# Designing a minibinder for a MerR-type protein

The target is an HTH merR-type domain-containing protein from Pseudomonadota, possibly represented here by a single domain.

Target sequence: MSKTYSISELANEFDLTTRSIRFYEDQELLHPTRRGQTRVYSSKDRVRLKLTIRGKRLGFSLAEIRELFELWDETRSGSKSSCI

Starting binder: DPSSEEKRTRRLIEWVSYFIALIQEAIEENDNLDALLRIVRFLKRFLKRYKKHVKNPEFRRQIDELLRQLDRLERTIKRKLRKEEREEAAQ

The predicted pose of the binder on its target:
């Protein structure tokens, strides 16, 4: 069973607003599922949020970070699950 | 601020090293080597760009070590891609 997170839990952990987390979803950096109208974030989403925050501070653009995640998803397409 | 550059450089090394470890594992599984090659090249481009703004010789040396690791991964990936091409041609 994979651990899941609410938007509030992620906001509190990373000292972000929920608006910021929704913005990262809009930028396709996070892909929560839905349970009714409530967003459910996976452990993969949590790792990607952390990597996004750190990468942005290092000078990666959000577009560059998104490209990196998209390329990584291509390496894992149709294969075993990955924490990233 | 030199303390700020040191802290930022250590975070860079951690961030890139995390991906290097993932790439090393993924190479053993041979999943989409073309995508892995693009990831390696992406990280190399970023590190080269970042290095242009680093003045401390020790930090520059540490970035060069990461670049050398990525060069080795790139060569390994290219070798595996060429082997796949030869095997497909022989089928």
């Amino acid at each position: 069973m994979s651990k899941t997170y609410s938007i509030s839990e992620l906001a509190n952990e990373f000292d972000l607003t929920t608006r910021s987390i929704r913005f990262y979803e809009d930028q396709e950096l996070l892909h929560p599922t839905r349970r009714g109208q409530t967003r459910v974030y996976s452990s993969k989403d949590r790792v990607r949020l952390k990597l996004t925050i750190r990468g942005k501070r290092l000078g990666f653009s959000l577009a560059e970070i998104r490209e990196l995640f998209e390329l990584w998803d291509e390496t894992r397409s149709g294969s075993k699950s990955s924490c990233i | 601020d030199p303390s700020s550059e040191e802290k930022r450089t250590r975070r860079l090394i951690e961030w890139v090293s995390y991906f290097i470890a993932l790439i090393q594992e993924a190479i053993e599984e041979n999943d989409n080597l073309d995508a892995l090659l693009r990831i390696v090249r992406f990280l190399k481009r970023f590190l080269k760009r970042y290095k242009k703004h680093v003045k401390n010789p020790e930090f520059r040396r540490q970035i060069d070590e990461l670049l050398r690791q990525l060069d080795r991964l790139e060569r390994t990936i290219k070798r595996k891609l060429r082997k796949e091409e030869r095997e497909e041609a022989a089928q």

Every structure and binding effect described here is a computer prediction, not a measurement.

## Helix 1 near the target's Leu51 and Leu58

Leu12, in the binder's first helix, rests against the target's Leu58. Were the binder to carry L12F, how would it fare relative to the starting design, which is the current lead?

It is predicted to bind worse. Phe12 keeps the Leu58 contact and also reaches the target's Phe60, but the rigid ring may fit this spot less comfortably than leucine.

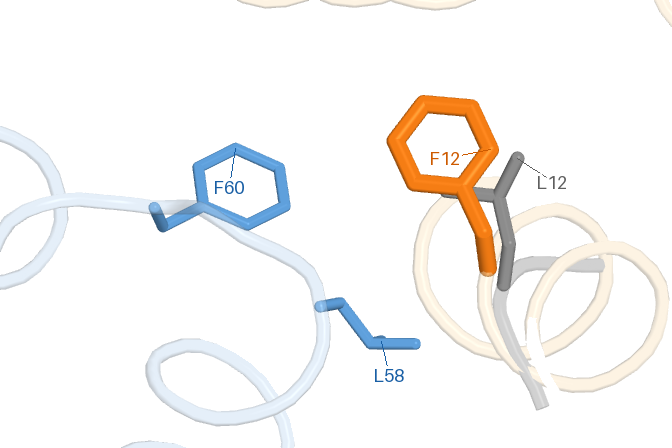
L12F beside the target's Leu58 and Phe60, with the old side chain in gray, the new one in orange and target residues in blue. Throughout, dashed lines are the polar contacts of just the one model drawn; the text follows the consensus of the predictions, so the two can differ.

The binder's Arg11 lies close to another positive charge, the target's Arg57. How does R11I look for binding?

Unremarkable, with predicted binding about the same. Ile11 removes the like-charge pairing and lies against the target's Arg54, Arg57 and Leu58. Perhaps the repulsion costs little to begin with, since long, flexible arginines can turn toward water.

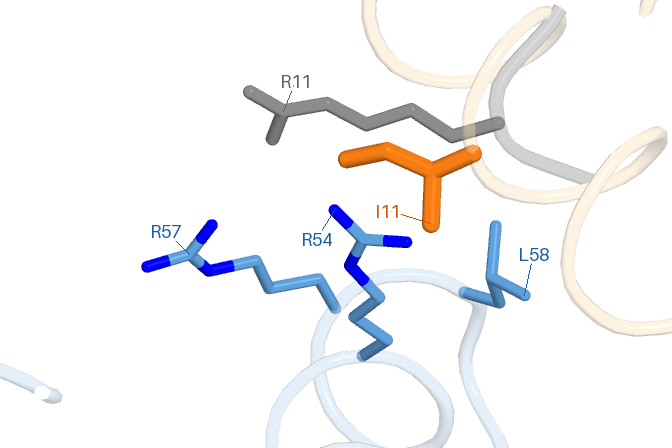
R11I with the target's Arg54, Arg57 and Leu58.

Phe19 of the binder nestles among the target's Leu51, Leu68 and Ile84. Does F19S reduce binding?

Yes, the predicted reduction is large, and the candidate cannot be placed reliably on the target. A small, polar serine probably leaves a gap where the ring filled a hydrophobic patch.

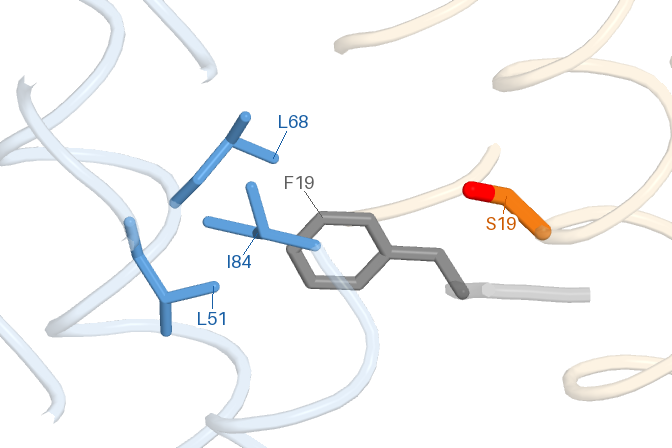
F19S with the target's Leu51, Leu68 and Ile84.

## Along helix 2

Ala35, early in the binder's second helix, sits against the target's Glu74. Does A35Y sacrifice binding strength?

Yes, much of the predicted strength is lost, and no dependable bound arrangement emerges. The two helices likely pass too close here to admit a tyrosine ring.

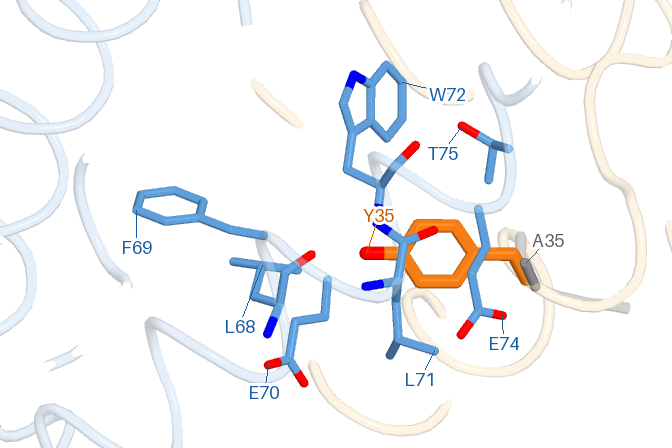
A35Y laid onto the earlier design's pose, with target residues including Leu71, Glu74 and Thr75.

The binder's Phe46 covers the target's Gly59 and Phe60, both in a loop. Will the target be bound less tightly after F46H?

Yes, less tightly in the prediction. His46 still meets Phe60 but loses Gly59. Glycine leaves the backbone open for a flat ring to lie on, and the smaller, more polar histidine probably covers this surface less well.

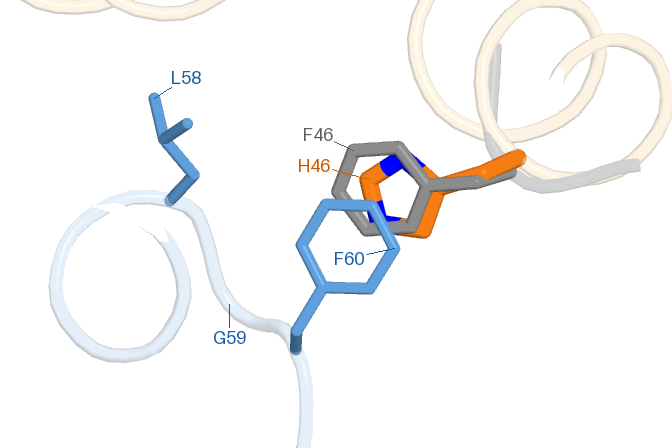
F46H with the target's Leu58, Gly59 and Phe60.

Ile39 of the binder touches the target's Leu68, Leu71 and Trp72. With I39L, how would the candidate compare with the current lead?

It is expected to be on par. Leu39 retains only Leu71, while the binder's Ala26 settles against Trp72 and its Asp31 trades a salt bridge with the target's Arg76 for one with Lys80. These gains and losses may roughly cancel.

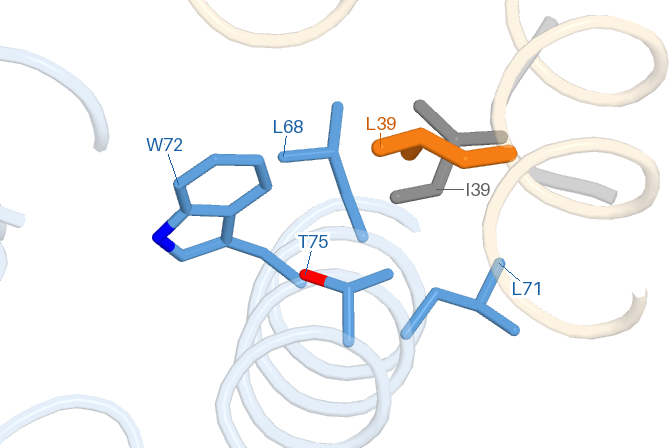
I39L with the target's Leu68, Leu71, Trp72 and Thr75.

The binder's Tyr50 only grazes the target's Leu58. What is the outlook for Y50N?

Poor, as predicted binding deteriorates. Asn50 also just brushes Leu58. Elsewhere, the binder's Arg8 gains contact with Leu58 and a hydrogen bond to its backbone, while the binder's Glu29 loses a salt bridge with the target's Arg76. Local contacts do not explain the decline; tyrosine may help support the binder's own shape.

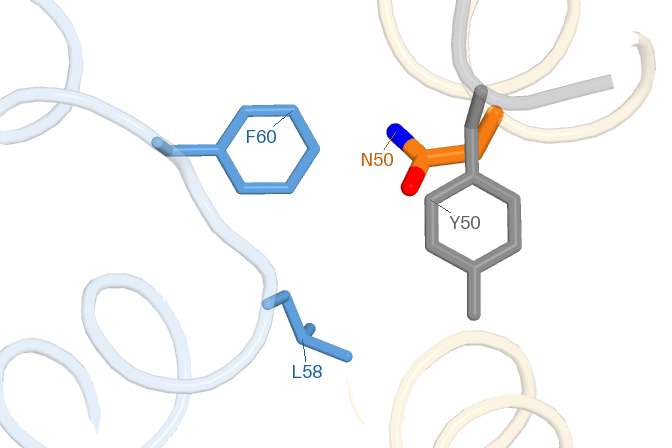
Y50N with the target's Leu58 and Phe60.

## Helix 1 near the target's Trp72

Ala26 of the binder makes only glancing contact with the target's Trp72 and Arg76. Does A26F weaken binding?

Yes, predicted binding falls sharply. Phe26 presses against the target's Trp72, Thr75 and Arg76, and the binder's Phe19 and Ile23 also come to touch Trp72. The added contacts may reflect crowding, with the ring forcing its neighbours into a less favorable arrangement.

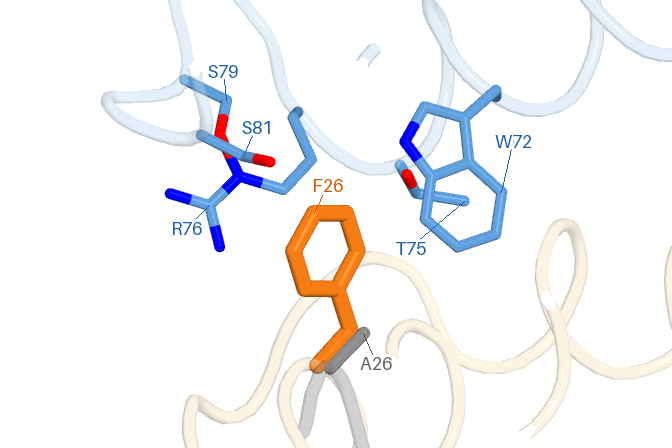
A26F with target residues including Trp72, Thr75 and Arg76.

The binder's Glu25 has no lasting contact with the target. Does E25D cost any binding strength?

No, predicted strength is essentially preserved. Asp25 likewise stays clear of the target. It keeps the negative charge on a shorter side chain, so reach appears to matter little here.

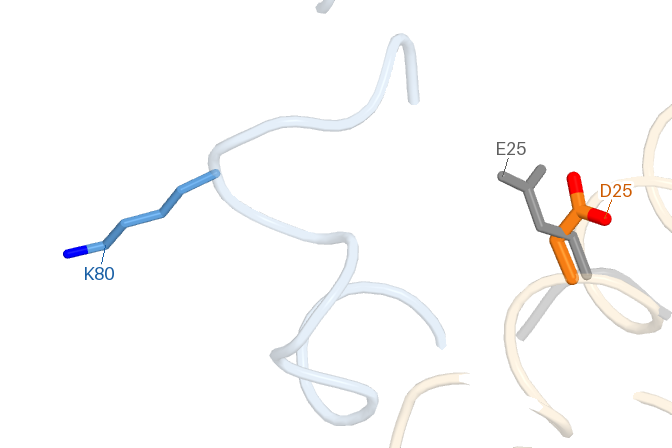
E25D with the target's Lys80.

Leu22 of the binder lies against the target's Trp72 and Ile84. Will the binder hold less tightly after L22F?

Yes, far less tightly, according to the prediction. Phe22 keeps both partners and adds the target's Cys83, and the binder's Tyr18 now reaches Ile84. The site seems sensitive to shape, with a broad ring fitting poorly even though it touches more.

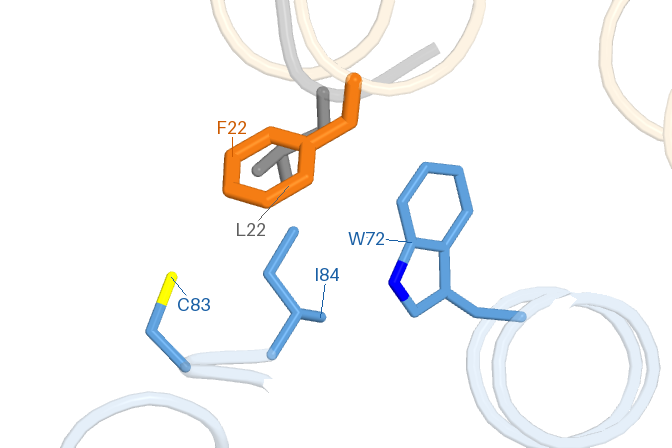
L22F with the target's Trp72, Cys83 and Ile84.

## Charged positions around the rim

Arg38, in the binder's second helix, leans on the target's Leu71. How would a candidate carrying R38E fare against the current lead?

It is predicted to fare far worse, and its position on the target becomes uncertain. Glutamate offers less hydrocarbon to lay against leucine, and its negative charge is probably repelled by the target's nearby Glu67 and Glu74.

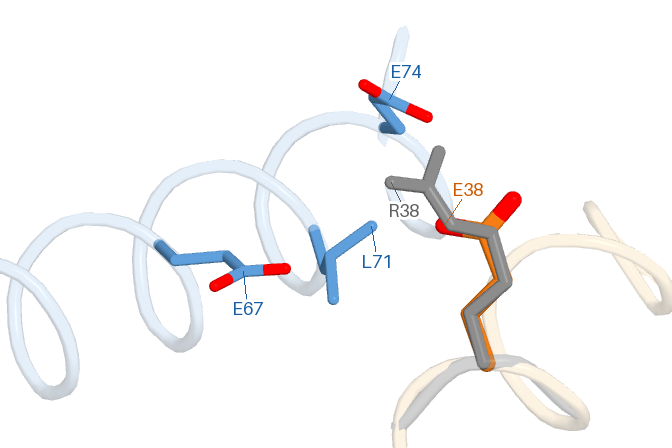
R38E laid onto the earlier design's pose, with the target's Glu67, Leu71 and Glu74.

The binder's Arg49 forms a salt bridge with the target's Glu64. How does R49Q look for binding?

Poor, with a steep predicted decline. Gln49, shorter and uncharged, finds no stable partner on the target. The salt bridge probably secures this end of the interface.

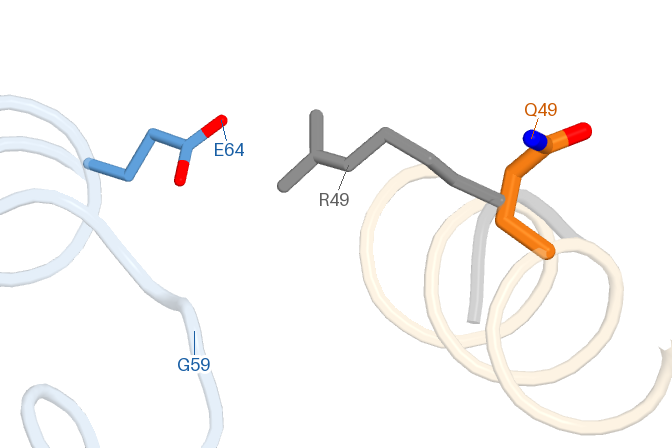
R49Q with the target's Gly59 and Glu64.

Back in helix 1, the binder's Glu25 sits clear of the target. Does E25K reduce binding?

Yes, and by a wide predicted margin. Lys25 makes no persistent contact either, but the salt bridge from the binder's Glu29 to the target's Arg76 disappears. Since aspartate is tolerated, charge is the likely cause: a positive side chain may be unwelcome near the target's Lys80, even without touching it.

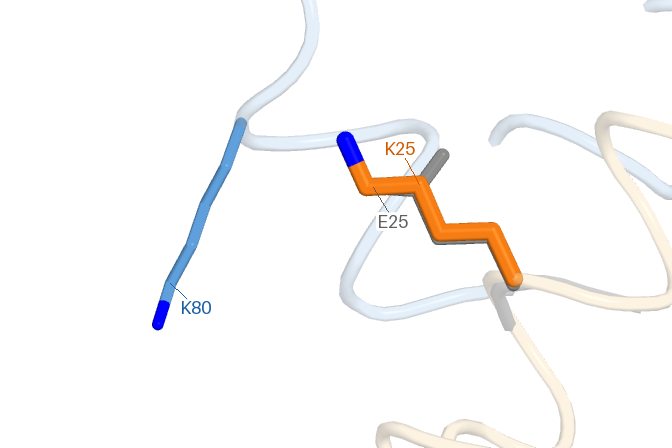
E25K with the target's Lys80.

## The hydrophobic face and its edge

The binder's Leu22 contacts the target's Trp72 and Ile84. Does L22M give up binding strength?

Yes, predicted strength drops, though less than with phenylalanine. Met22 likewise adds the target's Cys83, and the binder's Tyr18 again gains Ile84. Both replacements reach farther than leucine and both fare worse, suggesting that its compact, branched shape suits the space. Methionine's flexibility may soften the penalty.

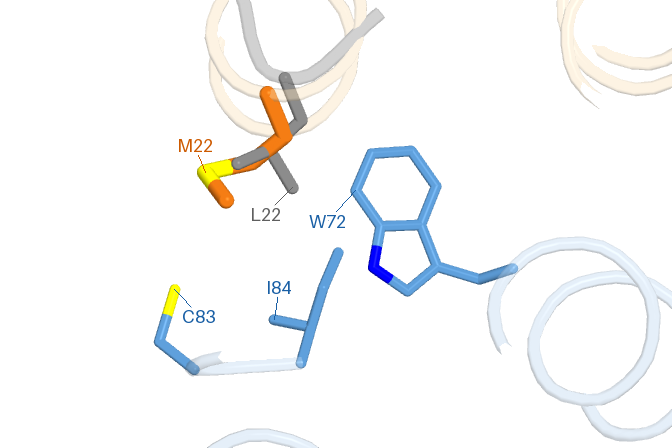
L22M with the target's Trp72, Cys83 and Ile84.

Trp15 of the binder donates a hydrogen bond to the backbone of the target's Leu51 and touches Leu51, Arg54, Gly55, Leu58, Phe60 and Leu68. Will the target be held less tightly after W15Y?

No, it is predicted to be held more tightly, and this candidate becomes the current lead. Tyr15 preserves the hydrogen bond and all those contacts except Leu68. Its slimmer ring may seat more easily in the pocket, with the hydroxyl taking over from tryptophan's ring NH as donor.

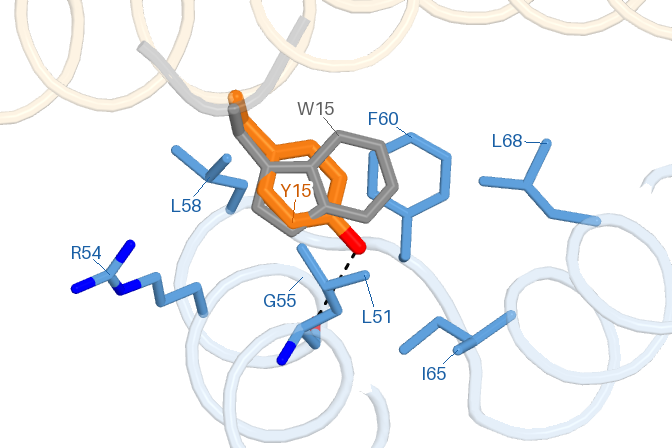
W15Y with target residues including Leu51, Arg54, Gly55, Leu58, Phe60 and Leu68.

With Tyr15 in place, the binder's Ile39 touches the target's Leu71 and Trp72. Were I39M added, how would the candidate compare with the current lead?

It is predicted to bind better, so it takes the lead, carrying W15Y and I39M. Met39 keeps both partners and reaches the target's Leu68. The binder's Ala26 gains Trp72, and its Asp31 forms a salt bridge with the target's Lys80. Those side effects also accompanied I39L without benefit, so methionine's longer, unbranched reach is the more plausible explanation. Leucine was tried alongside Trp15, however, so the comparison is imperfect.

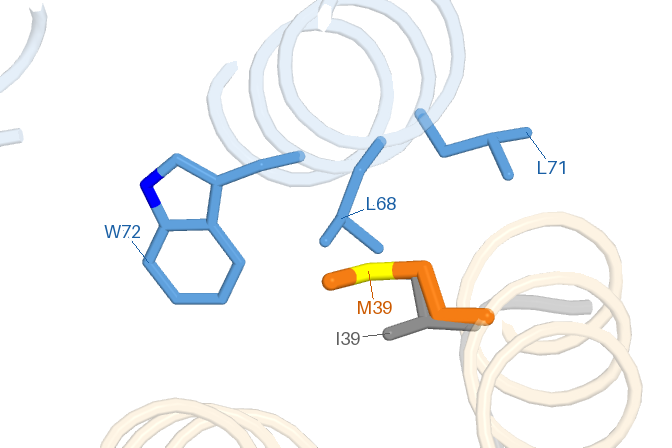
I39M with the target's Leu68, Leu71 and Trp72.

In this lead, the binder's Ala35 lightly brushes the target's Leu71, Glu74 and Thr75. What are the prospects for A35P?

Predicted binding is about unchanged, and the change is not kept. Pro35 sits more firmly against those residues, and the binder's Asn32 and Leu36 gain backbone hydrogen bonds with Thr75. However, the binder's Asp31 loses its salt bridge to the target's Lys80, and Asn32 no longer rests against Glu74. Proline is often tolerated near the start of a helix and, unlike tyrosine, seems compact enough for this spot.

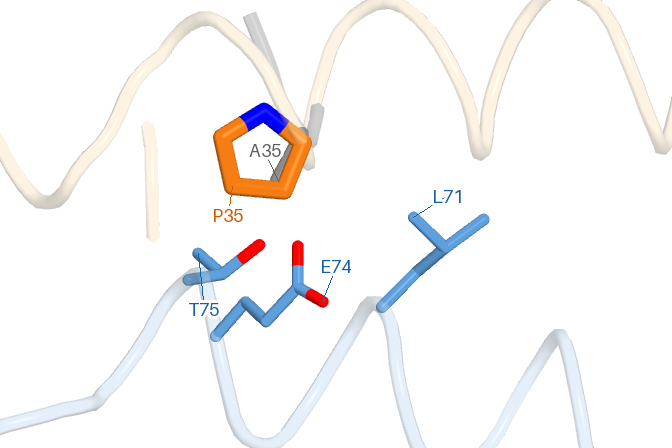
A35P with the target's Leu71, Glu74 and Thr75.

## The resulting design

The best design combines W15Y and I39M. It is predicted to bind far better than the starting design, and its interface is modelled with confidence.

Final binder: DPSSEEKRTRRLIEYVSYFIALIQEAIEENDNLDALLRMVRFLKRFLKRYKKHVKNPEFRRQIDELLRQLDRLERTIKRKLRKEEREEAAQ

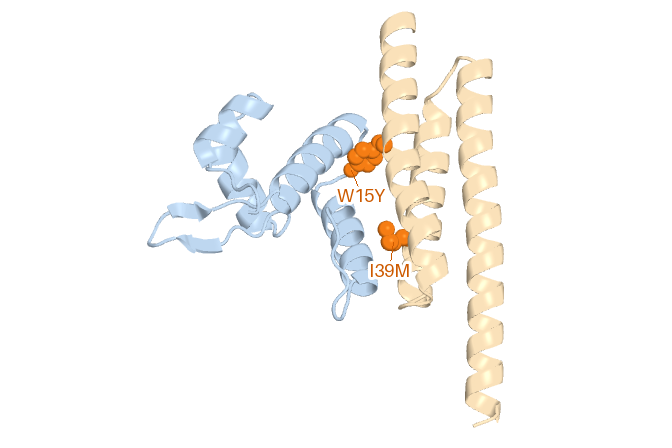
The final complex, with the target in pale blue, the binder in pale orange and the side chains that differ from the start as orange spheres.

## What this target wants from a binder

The predictions favor a well-fitted hydrophobic face across the target's Leu51, Leu58, Phe60, Leu68, Leu71, Trp72 and Ile84. On the binder's first helix, that means leucine at 12 and 22, phenylalanine at 19, and tyrosine at 15, where the ring both fills a pocket and hydrogen-bonds to the target's backbone. On the second helix, they favor flexible methionine at 39, phenylalanine at 46 and keeping Tyr50. The binder's Tyr18, Leu36 and Phe42 also contribute contacts, though no candidate tests them.

Around this face, the predictions favor complementary charges. The binder's Arg38 and Arg49 pair with the target's Glu74 and Glu64, respectively, and its Glu29 and Asp31 with the target's Arg76 and Lys80. Binder position 25 does well with either acidic residue, while 11 accepts arginine or isoleucine.

The predictions argue against bulky rings at binder positions 12, 22, 26 and 35, polar replacements at 19 and 46, charge reversals at 25 and 38, and losing the charge at 49. Several candidates touch more of the target yet are predicted to bind worse, so shape and charge are better guides here than added contact.